User: I want to learn what makes a small helical binder better against LolA, the outer membrane lipoprotein carrier protein from Flavobacteriales. Which surface of it does the starting design cover?
Target sequence: MRIYKKFILIILLTHLPIFGQQISRSIKLLDEVSNQMSSYKNFEFEFKYSLENSKENIRQETFGKIIISKDKYKLSIAELEQLFDGINLYTIIPENKEITITDPDEEDNIMINPLDLLSFYKTGYELKWDIIQYVNNVPIQYIKLIPKKENTNINYLLLGINMETKHIYKLIEIGDQKTTTTLTINNLITNRTIAENFFKFDKLNYPDFYID
Starting binder sequence: MKKKKKEYKVKKLKKLLEEAKKNPDAEDLYRLAKFLLRRAENMDDDPGSFSFKSMYLLAQVVEAELRAKRRRR

Co-folded model of the target and the binder:
Amino acid sequence: MRIYKKFILIILLTHLPIFGQQISRSIKLLDEVSNQMSSYKNFEFEFKYSLENSKENIRQETFGKIIISKDKYKLSIAELEQLFDGINLYTIIPENKEITITDPDEEDNIMINPLDLLSFYKTGYELKWDIIQYVNNVPIQYIKLIPKKENTNINYLLLGINMETKHIYKLIEIGDQKTTTTLTINNLITNRTIAENFFKFDKLNYPDFYID
Amino acid sequence: MKKKKKEYKVKKLKKLLEEAKKNPDAEDLYRLAKFLLRRAENMDDDPGSFSFKSMYLLAQVVEAELRAKRRRR
């Protein structure tokens, strides 16, 4: 009996470091990714955004590209382009030769910024070290994020990290009611030389556009 | 504050749905807009979440495609 008690205590003690290592490892990785992304002067990437719900017969795939420098950006996605010059938001629909100028508030900002994706893991989620997926021999480490708050529309998130670059590769949201949302980031380029006026709106590049 | 931002975005989705409903060549966009509205109404009041931002991104894409279809007519 006394030997079994000591044996049980040893087994319990050996499990505590393993559990703590799993949580610490996940936070450490995401902190590294976040710090690296925050250090870039600019970055650009291509992305695929998909929304799937077979019950509602929804299967949407949309491709885009974004170039971000500080708070300025150029975005193209489907039939939509956006330019933010730091002051005004220009929403451009080329097929219509139409440009809308709006004030830059949070309600009209549709930019998917990887830094925003990395800010939410710090609170409100339980983090778990998940599987590795190999994509063209590149190891993608997944971190599972489980909401702590009940009554969310989210069952969990999976955040895939390219272990060679420490960049975000993919974010998968497993939502309620069989909804899956996936963002895949490809071809990330950082710290490019960008012309001084790259983010400035120039009306001369848009002849015959209606501007309201 | 969070509830006010959600209500604003839900209002924009309702307007988008009515615009899609009026265009007979936009049945797929109407179905997507209807799904997005229903989802937004049932979401938590955190418009800054990935779920809400990504849904709102799709709503803006639907709006742009609807405007493009209307101009081609």

Reply: It covers a largely greasy face built on beta strands. The target's Tyr49, Leu51, Ile58, Ile77, Leu80, Ile93, Leu171 and Leu183 supply the nonpolar surface, and acids surround it: Glu56, Glu95, Glu98, Glu107, Asp108, Asp116 and Glu173. The binder lays three helices here, with leucines and phenylalanines facing the grease and lysines and arginines facing the acids. Both the structures and the direction of every binding change are computed predictions that no measurement has confirmed.

User: Start with K5G/S51T. Lys5, on helix 1, only grazes the target's Glu106, while Ser51, on helix 3, hydrogen-bonds to its Glu173. Would you estimate that the pair improves, impairs or maintains binding?

Reply: It likely maintains binding, so the starting design remains the incumbent. Thr51 keeps the hydrogen bond to the target's Glu173 and adds some packing against it. Gly5 makes only slight contact, as Lys5 did. Threonine still has serine's hydroxyl, which probably explains the tolerance at 51.

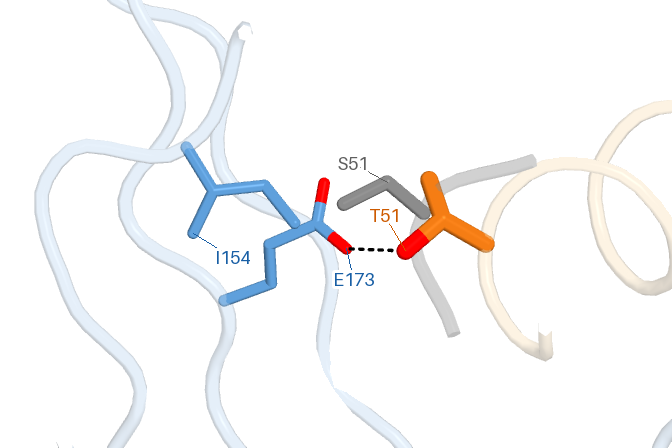
Close-up of S51T, with the old side chain gray, the new one orange and the target's Ile154 and Glu173 blue. Only one of the repeated predictions is pictured each time, with dashes for its possible hydrogen bonds; some don't hold up in repeat predictions, and the text doesn't count them.

User: Next, E65Y/R71L, both on helix 3. Glu65 lies against the target's Glu79, and Arg71 against its Asn96. Does this variant impair binding?

Reply: Yes, binding is predicted to be badly impaired, and the incumbent stays. The model finds no trustworthy placement for either new side chain, so there are no contacts to reason from. The edits came together, and the blame can't be divided between them.

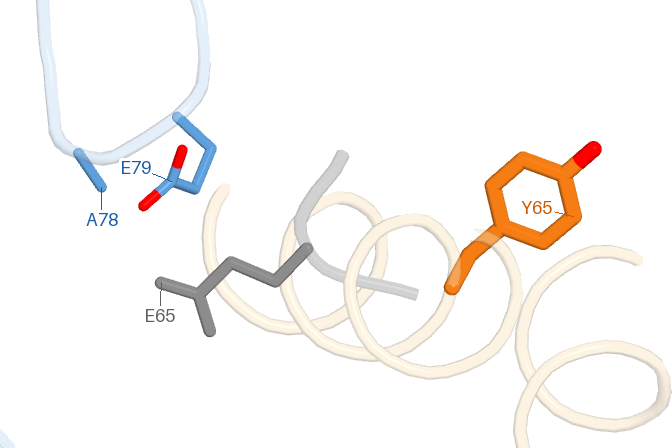
Close-up of E65Y, laid onto the earlier design's pose, with the target's Ala78 and Glu79.

User: Now F35H/R39D on helix 2. Phe35 fills a spot among the target's Leu51, Asn53, Glu56 and Ile58. Arg39 forms a salt bridge with Glu173 and hydrogen-bonds to Thr179. Which way does predicted binding move?

Reply: Downward: the variant is predicted to bind worse and is dropped. His35 still touches the target's Leu51 and Ile58 and gains a hydrogen bond to Glu56, but Asp39 keeps only a backbone hydrogen bond to Asn153. A likely reason is charge, since an aspartate can't replace arginine's attraction to Glu173. How much the histidine contributes is unresolved.

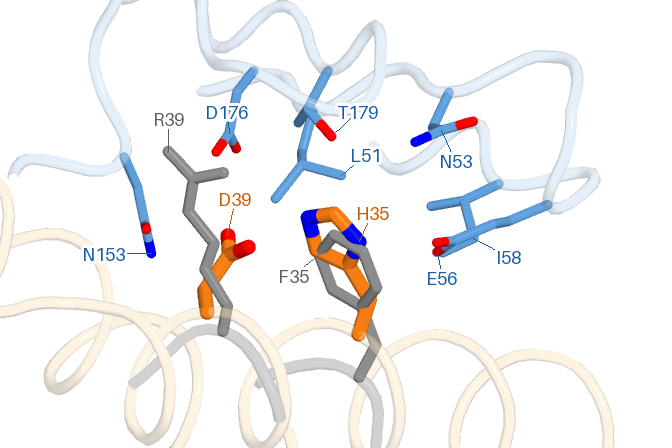
Close-up of F35H and R39D near the target's Leu51, Glu56, Ile58, Asn153 and Thr179.

User: Take R71K alone. Arg71, near the end of helix 3, rests on the target's Asn96. Is binding diminished in this variant?

Reply: No, it is predicted to be undiminished, though not improved either, so the incumbent holds. Lys71 rests on the same asparagine, and the binder's neighboring Arg72 now also reaches the target's Glu95. Keeping a long, positively charged side chain is probably enough here.

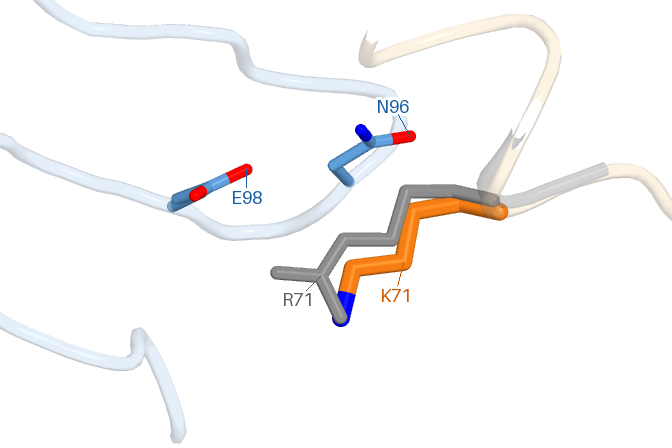
Close-up of R71K beside the target's Asn96 and Glu98.

User: What about M43H/K53N? Met43, in the loop after helix 2, just brushes the target's Asn153, and Lys53, on helix 3, has a salt bridge with Asp116. What is the consequence for target engagement?

Reply: Probably no change in engagement, and the incumbent stays. His43 packs against the target's Asn153 and Asp176 and hydrogen-bonds to the latter, while Asn53 has no steady contact. The new contacts may offset the lost salt bridge, but a paired variant can't prove that.

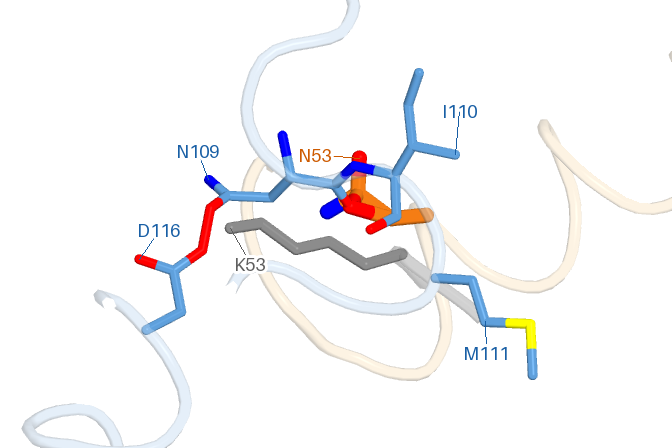
Close-up of K53N near the target's Asn109, Ile110, Met111 and Asp116.

User: Consider Y56F/L58Y on helix 3. Tyr56 packs against the target's Ile110, and Leu58 sits on Tyr49 and Leu51. Would you expect this to improve, impair or maintain binding?

Reply: It likely impairs binding, and by a large margin, so the incumbent is kept. Neither new side chain gets a dependable modelled position. Tyr58 is larger and more polar than the leucine it replaces, which may not suit that greasy contact, but this variant alone can't separate the two edits.

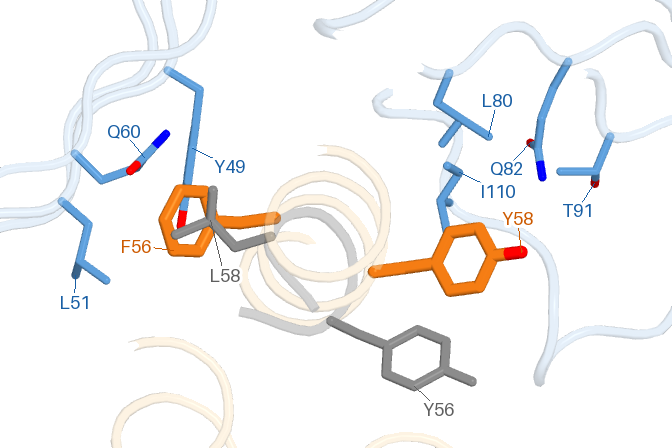
Close-up of Y56F and L58Y, laid onto the earlier design's pose, with the target's Tyr49, Leu51 and Ile110.

User: L32W is a single edit on helix 2. Leu32 packs against the target's Ile58 and Gln60. Does tryptophan impair binding there?

Reply: Yes, binding is predicted to be impaired, and the incumbent is unchanged. The model can't place Trp32 reliably. The simplest inference is size: tryptophan is much bulkier than leucine, and this spot may lack room for it.

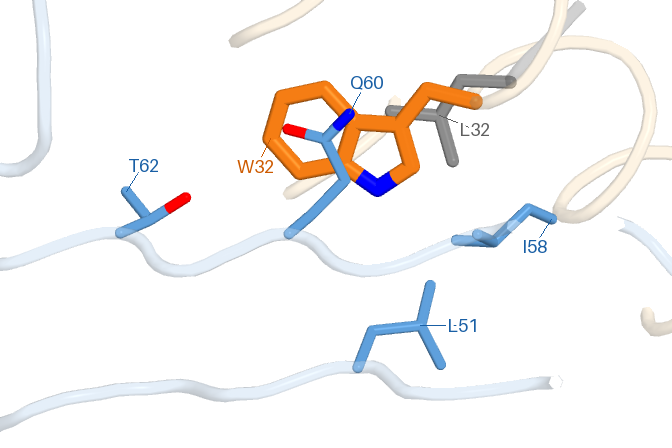
Close-up of L32W near the target's Leu51, Ile58, Gln60 and Thr62.

User: K9L is on helix 1, where Lys9 has only slight contact with the target's Glu106 and Glu107. In which direction does binding change?

Reply: Upward: binding is predicted to improve, and K9L is carried forward into a new incumbent. Leu9 itself has no steady contact with the target. Elsewhere, the binder's Lys5 hydrogen-bonds to the backbone of Glu107 and its Gln60 to Gln82, while Ser54 loses its hydrogen bond to Tyr49. These mixed shifts don't clearly explain the gain.

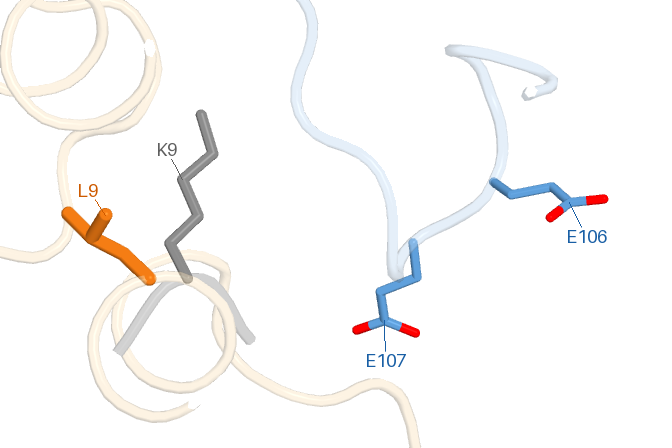
Close-up of K9L beside the target's Glu106 and Glu107.

User: On that incumbent, try Y8K/A68I. Tyr8, on helix 1, packs against the target's Asp108, and Ala68, on helix 3, against Glu79 and Glu95. Is binding diminished?

Reply: No, it is predicted to be enhanced, and both edits are carried forward. Lys8 hydrogen-bonds to the backbone of the target's Glu107 and lies against Asp108 and Ile110. Ile68 keeps both of alanine's contacts and adds Ile93. Positive charge near acids and extra nonpolar surface on an isoleucine both make sense, but the credit can't be split.

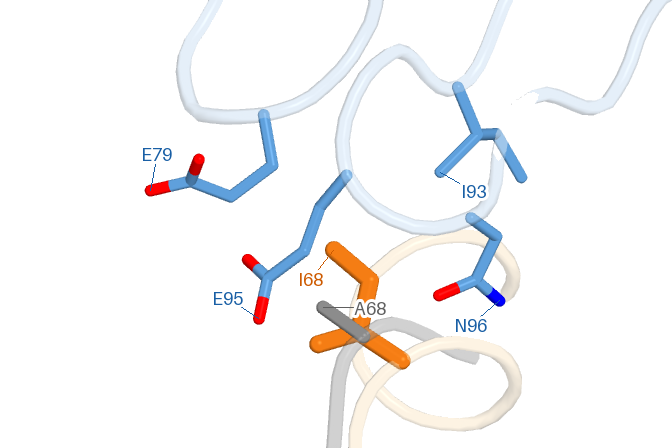
Close-up of A68I with the target's Glu79, Ile93, Glu95 and Asn96.

User: Against the updated incumbent, consider Y56V/R71K. Tyr56 packs on the target's Ile110 and Ile112 and hydrogen-bonds to the backbone of Ile110. Arg71 packs on Asn96 and hydrogen-bonds to its backbone. What does this do to target engagement?

Reply: Probably nothing noticeable, so the incumbent stays. Val56 still covers both isoleucines but gives up the hydrogen bond, and Lys71 keeps both of arginine's interactions. Nonpolar contact seems to be enough at 56. That also makes L58Y the likelier culprit in the earlier Y56F/L58Y variant, though not certainly.

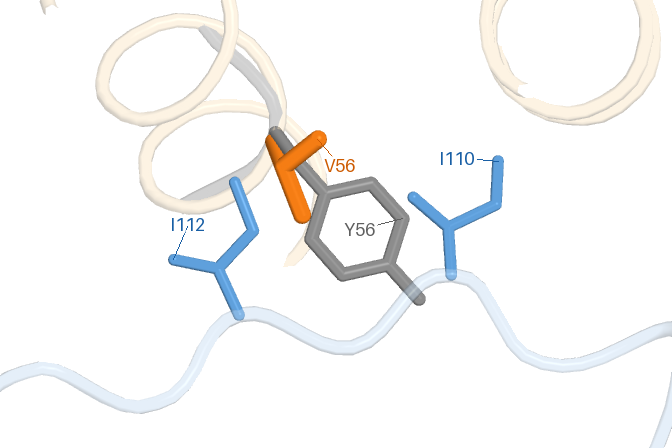
Close-up of Y56V against the target's Ile110 and Ile112.

User: F50R/S51W changes two neighbors on helix 3. Phe50 is buried among the target's Leu117, Phe120, Leu157, Leu171, Glu173, Thr181 and Leu183, and Ser51 makes a backbone hydrogen bond to Glu173. Improve, impair or maintain?

Reply: Likely impair, so the incumbent stands. Arg50 gains a salt bridge with the target's Glu173 but keeps only Phe120 from the greasy set, and Trp51 barely meets Glu173. One new charge pair probably can't repay so much lost nonpolar packing, though the tryptophan may share the blame.

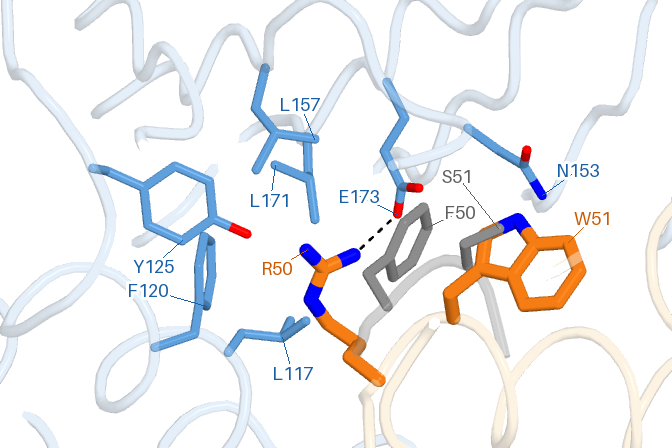
Close-up of F50R and S51W near the target's Leu117, Phe120, Leu157, Leu171 and Glu173.

User: Next is R31K/E65Q. Arg31, on helix 2, lightly touches the target's Asn57 and Ile58. Glu65, on helix 3, sits close to Glu79, which has the same charge. Does the variant impair binding?

Reply: No, binding is predicted to be left intact, and the incumbent remains. Gln65 removes the like-charge clash and hydrogen-bonds to the target's Glu79, while Lys31 still grazes Ile58. The local chemistry looks better, yet no overall gain is predicted, so that repulsion may cost little.

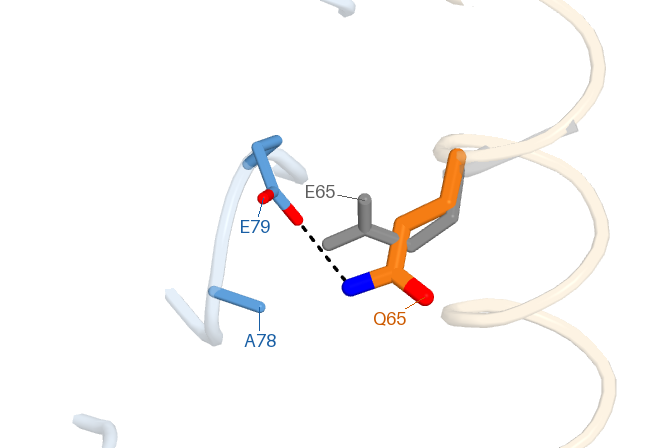
Close-up of E65Q beside the target's Ala78 and Glu79.

User: K5Y/R67K comes next. Lys5 now skims the target's Asn109 and Ile110. Arg67, on helix 3, packs on Ile93, forms a salt bridge with Glu98 and makes a backbone hydrogen bond to Asn96. Which direction?

Reply: No directional change is predicted, and the incumbent stays. Tyr5 packs more firmly on the target's Ile110, and Lys67 reproduces every arginine contact. The extra packing at the edge apparently adds little.

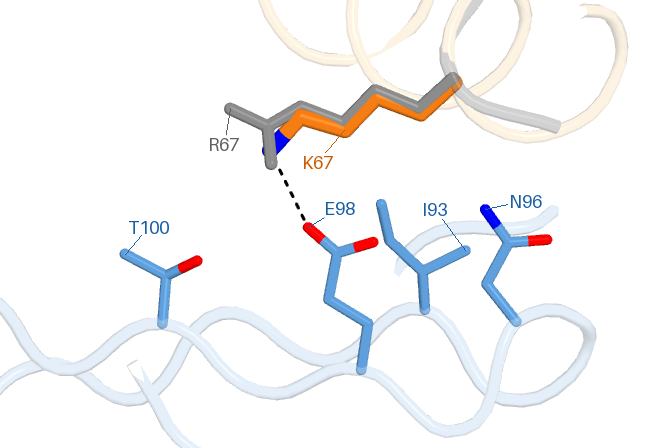
Close-up of R67K, from the variant that also carries K5Y, with the target's Ile93, Asn96, Glu98 and Thr100.

User: And R67K by itself, with the same arginine contacts at stake? Is binding diminished?

Reply: No, it is predicted to be undiminished, and the incumbent is retained. Lys67 again keeps the packing on the target's Ile93, the salt bridge with Glu98 and the backbone hydrogen bond to Asn96. Either basic residue seems to serve.

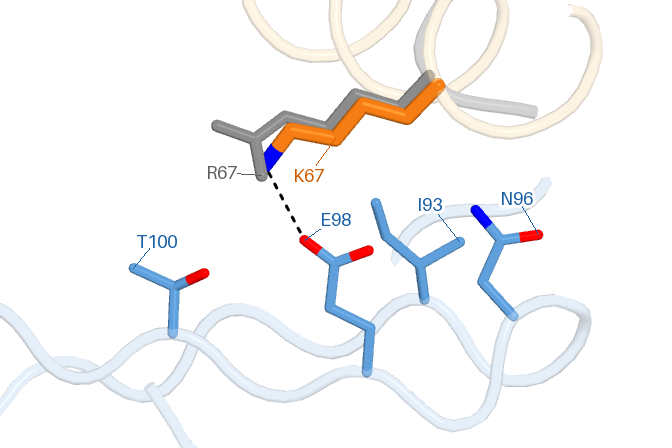
Close-up of R67K as a single edit, with the target's Ile93, Asn96, Glu98 and Thr100.

User: Try K53A/L58M on helix 3. Lys53 packs on the target's Ile112, Asp116 and Leu117 and has a salt bridge with Asp116. Leu58 packs on Tyr49, Leu51 and Gln60. What happens to engagement?

Reply: Probably no change, so the incumbent stays. Ala53 touches only the target's Leu117, and Met58 only Tyr49. Methionine is still nonpolar, which may be why it is tolerated where tyrosine was suspect. The salt bridge at 53 again looks dispensable.

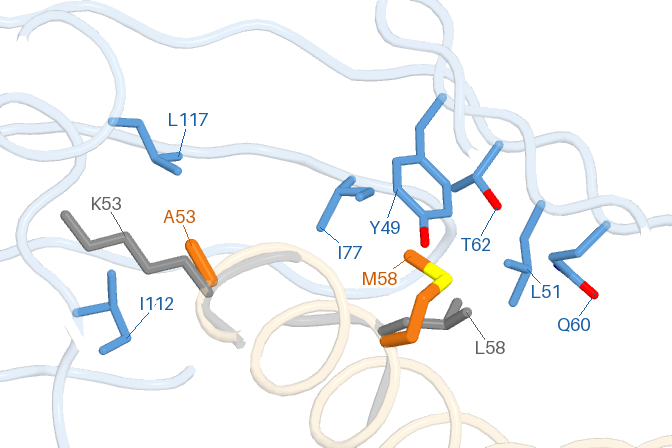
Close-up of K53A and L58M near the target's Tyr49, Leu51, Ile112 and Leu117.

User: Then A64K, midway along helix 3, where Ala64 packs against the target's Leu80 and Ile93. Would it improve, impair or maintain binding?

Reply: It likely impairs binding, so the incumbent is kept. Lys64 still touches the target's Leu80 and Ile93 and adds Glu79, while the binder's Phe50 loses Leu157. Having more contacts at 64 doesn't help; a long charged chain probably fits poorly against two greasy residues.

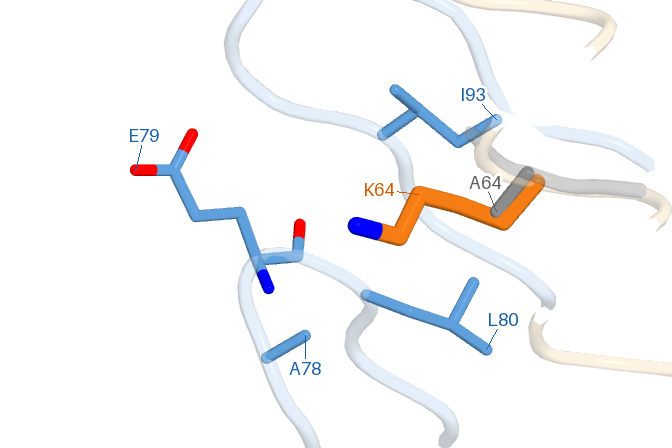
Close-up of A64K with the target's Ala78, Glu79, Leu80 and Ile93.

User: Which design is best overall, and what does this target want from a binder?

Reply: The best is the incumbent carrying K9L, Y8K and A68I, predicted to bind far better than the starting design.
Best binder sequence: MKKKKKEKLVKKLKKLLEEAKKNPDAEDLYRLAKFLLRRAENMDDDPGSFSFKSMYLLAQVVEAELRIKRRRR

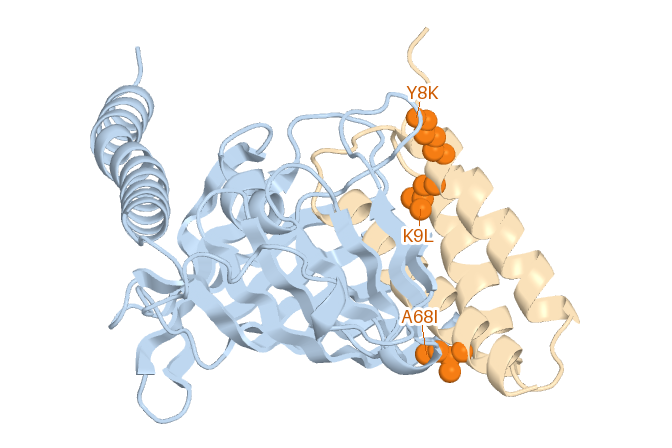
The whole complex, with the target pale blue, the binder pale orange and the side chains that differ from the start shown as orange spheres.

The predictions favor nonpolar side chains of the right size at the center. Phe50 covers the widest greasy patch, and Leu58 should stay aliphatic or similar, as methionine passes. Leu32 is better left smaller than tryptophan, and position 64 small and uncharged. Isoleucine at 68 belongs to a winning pair, as does lysine at 8, so each is promising rather than proven. Position 56 needs only nonpolar contact.

Around the rim, the predictions favor positive charge facing the target's acids. Arg39 answers Glu173, and swapping it for aspartate, alongside F35H, goes with weaker predicted binding. Lysine or arginine works equally well at 67 and 71. Not every charge matters, though: Lys53 can go, and K9L helps for reasons the contacts don't show.

What to avoid is charge pressed into the greasy center, bulky aromatics where leucine fits, and acids facing acids at 39. E65Y/R71L also fares very badly, but which edit is responsible remains open.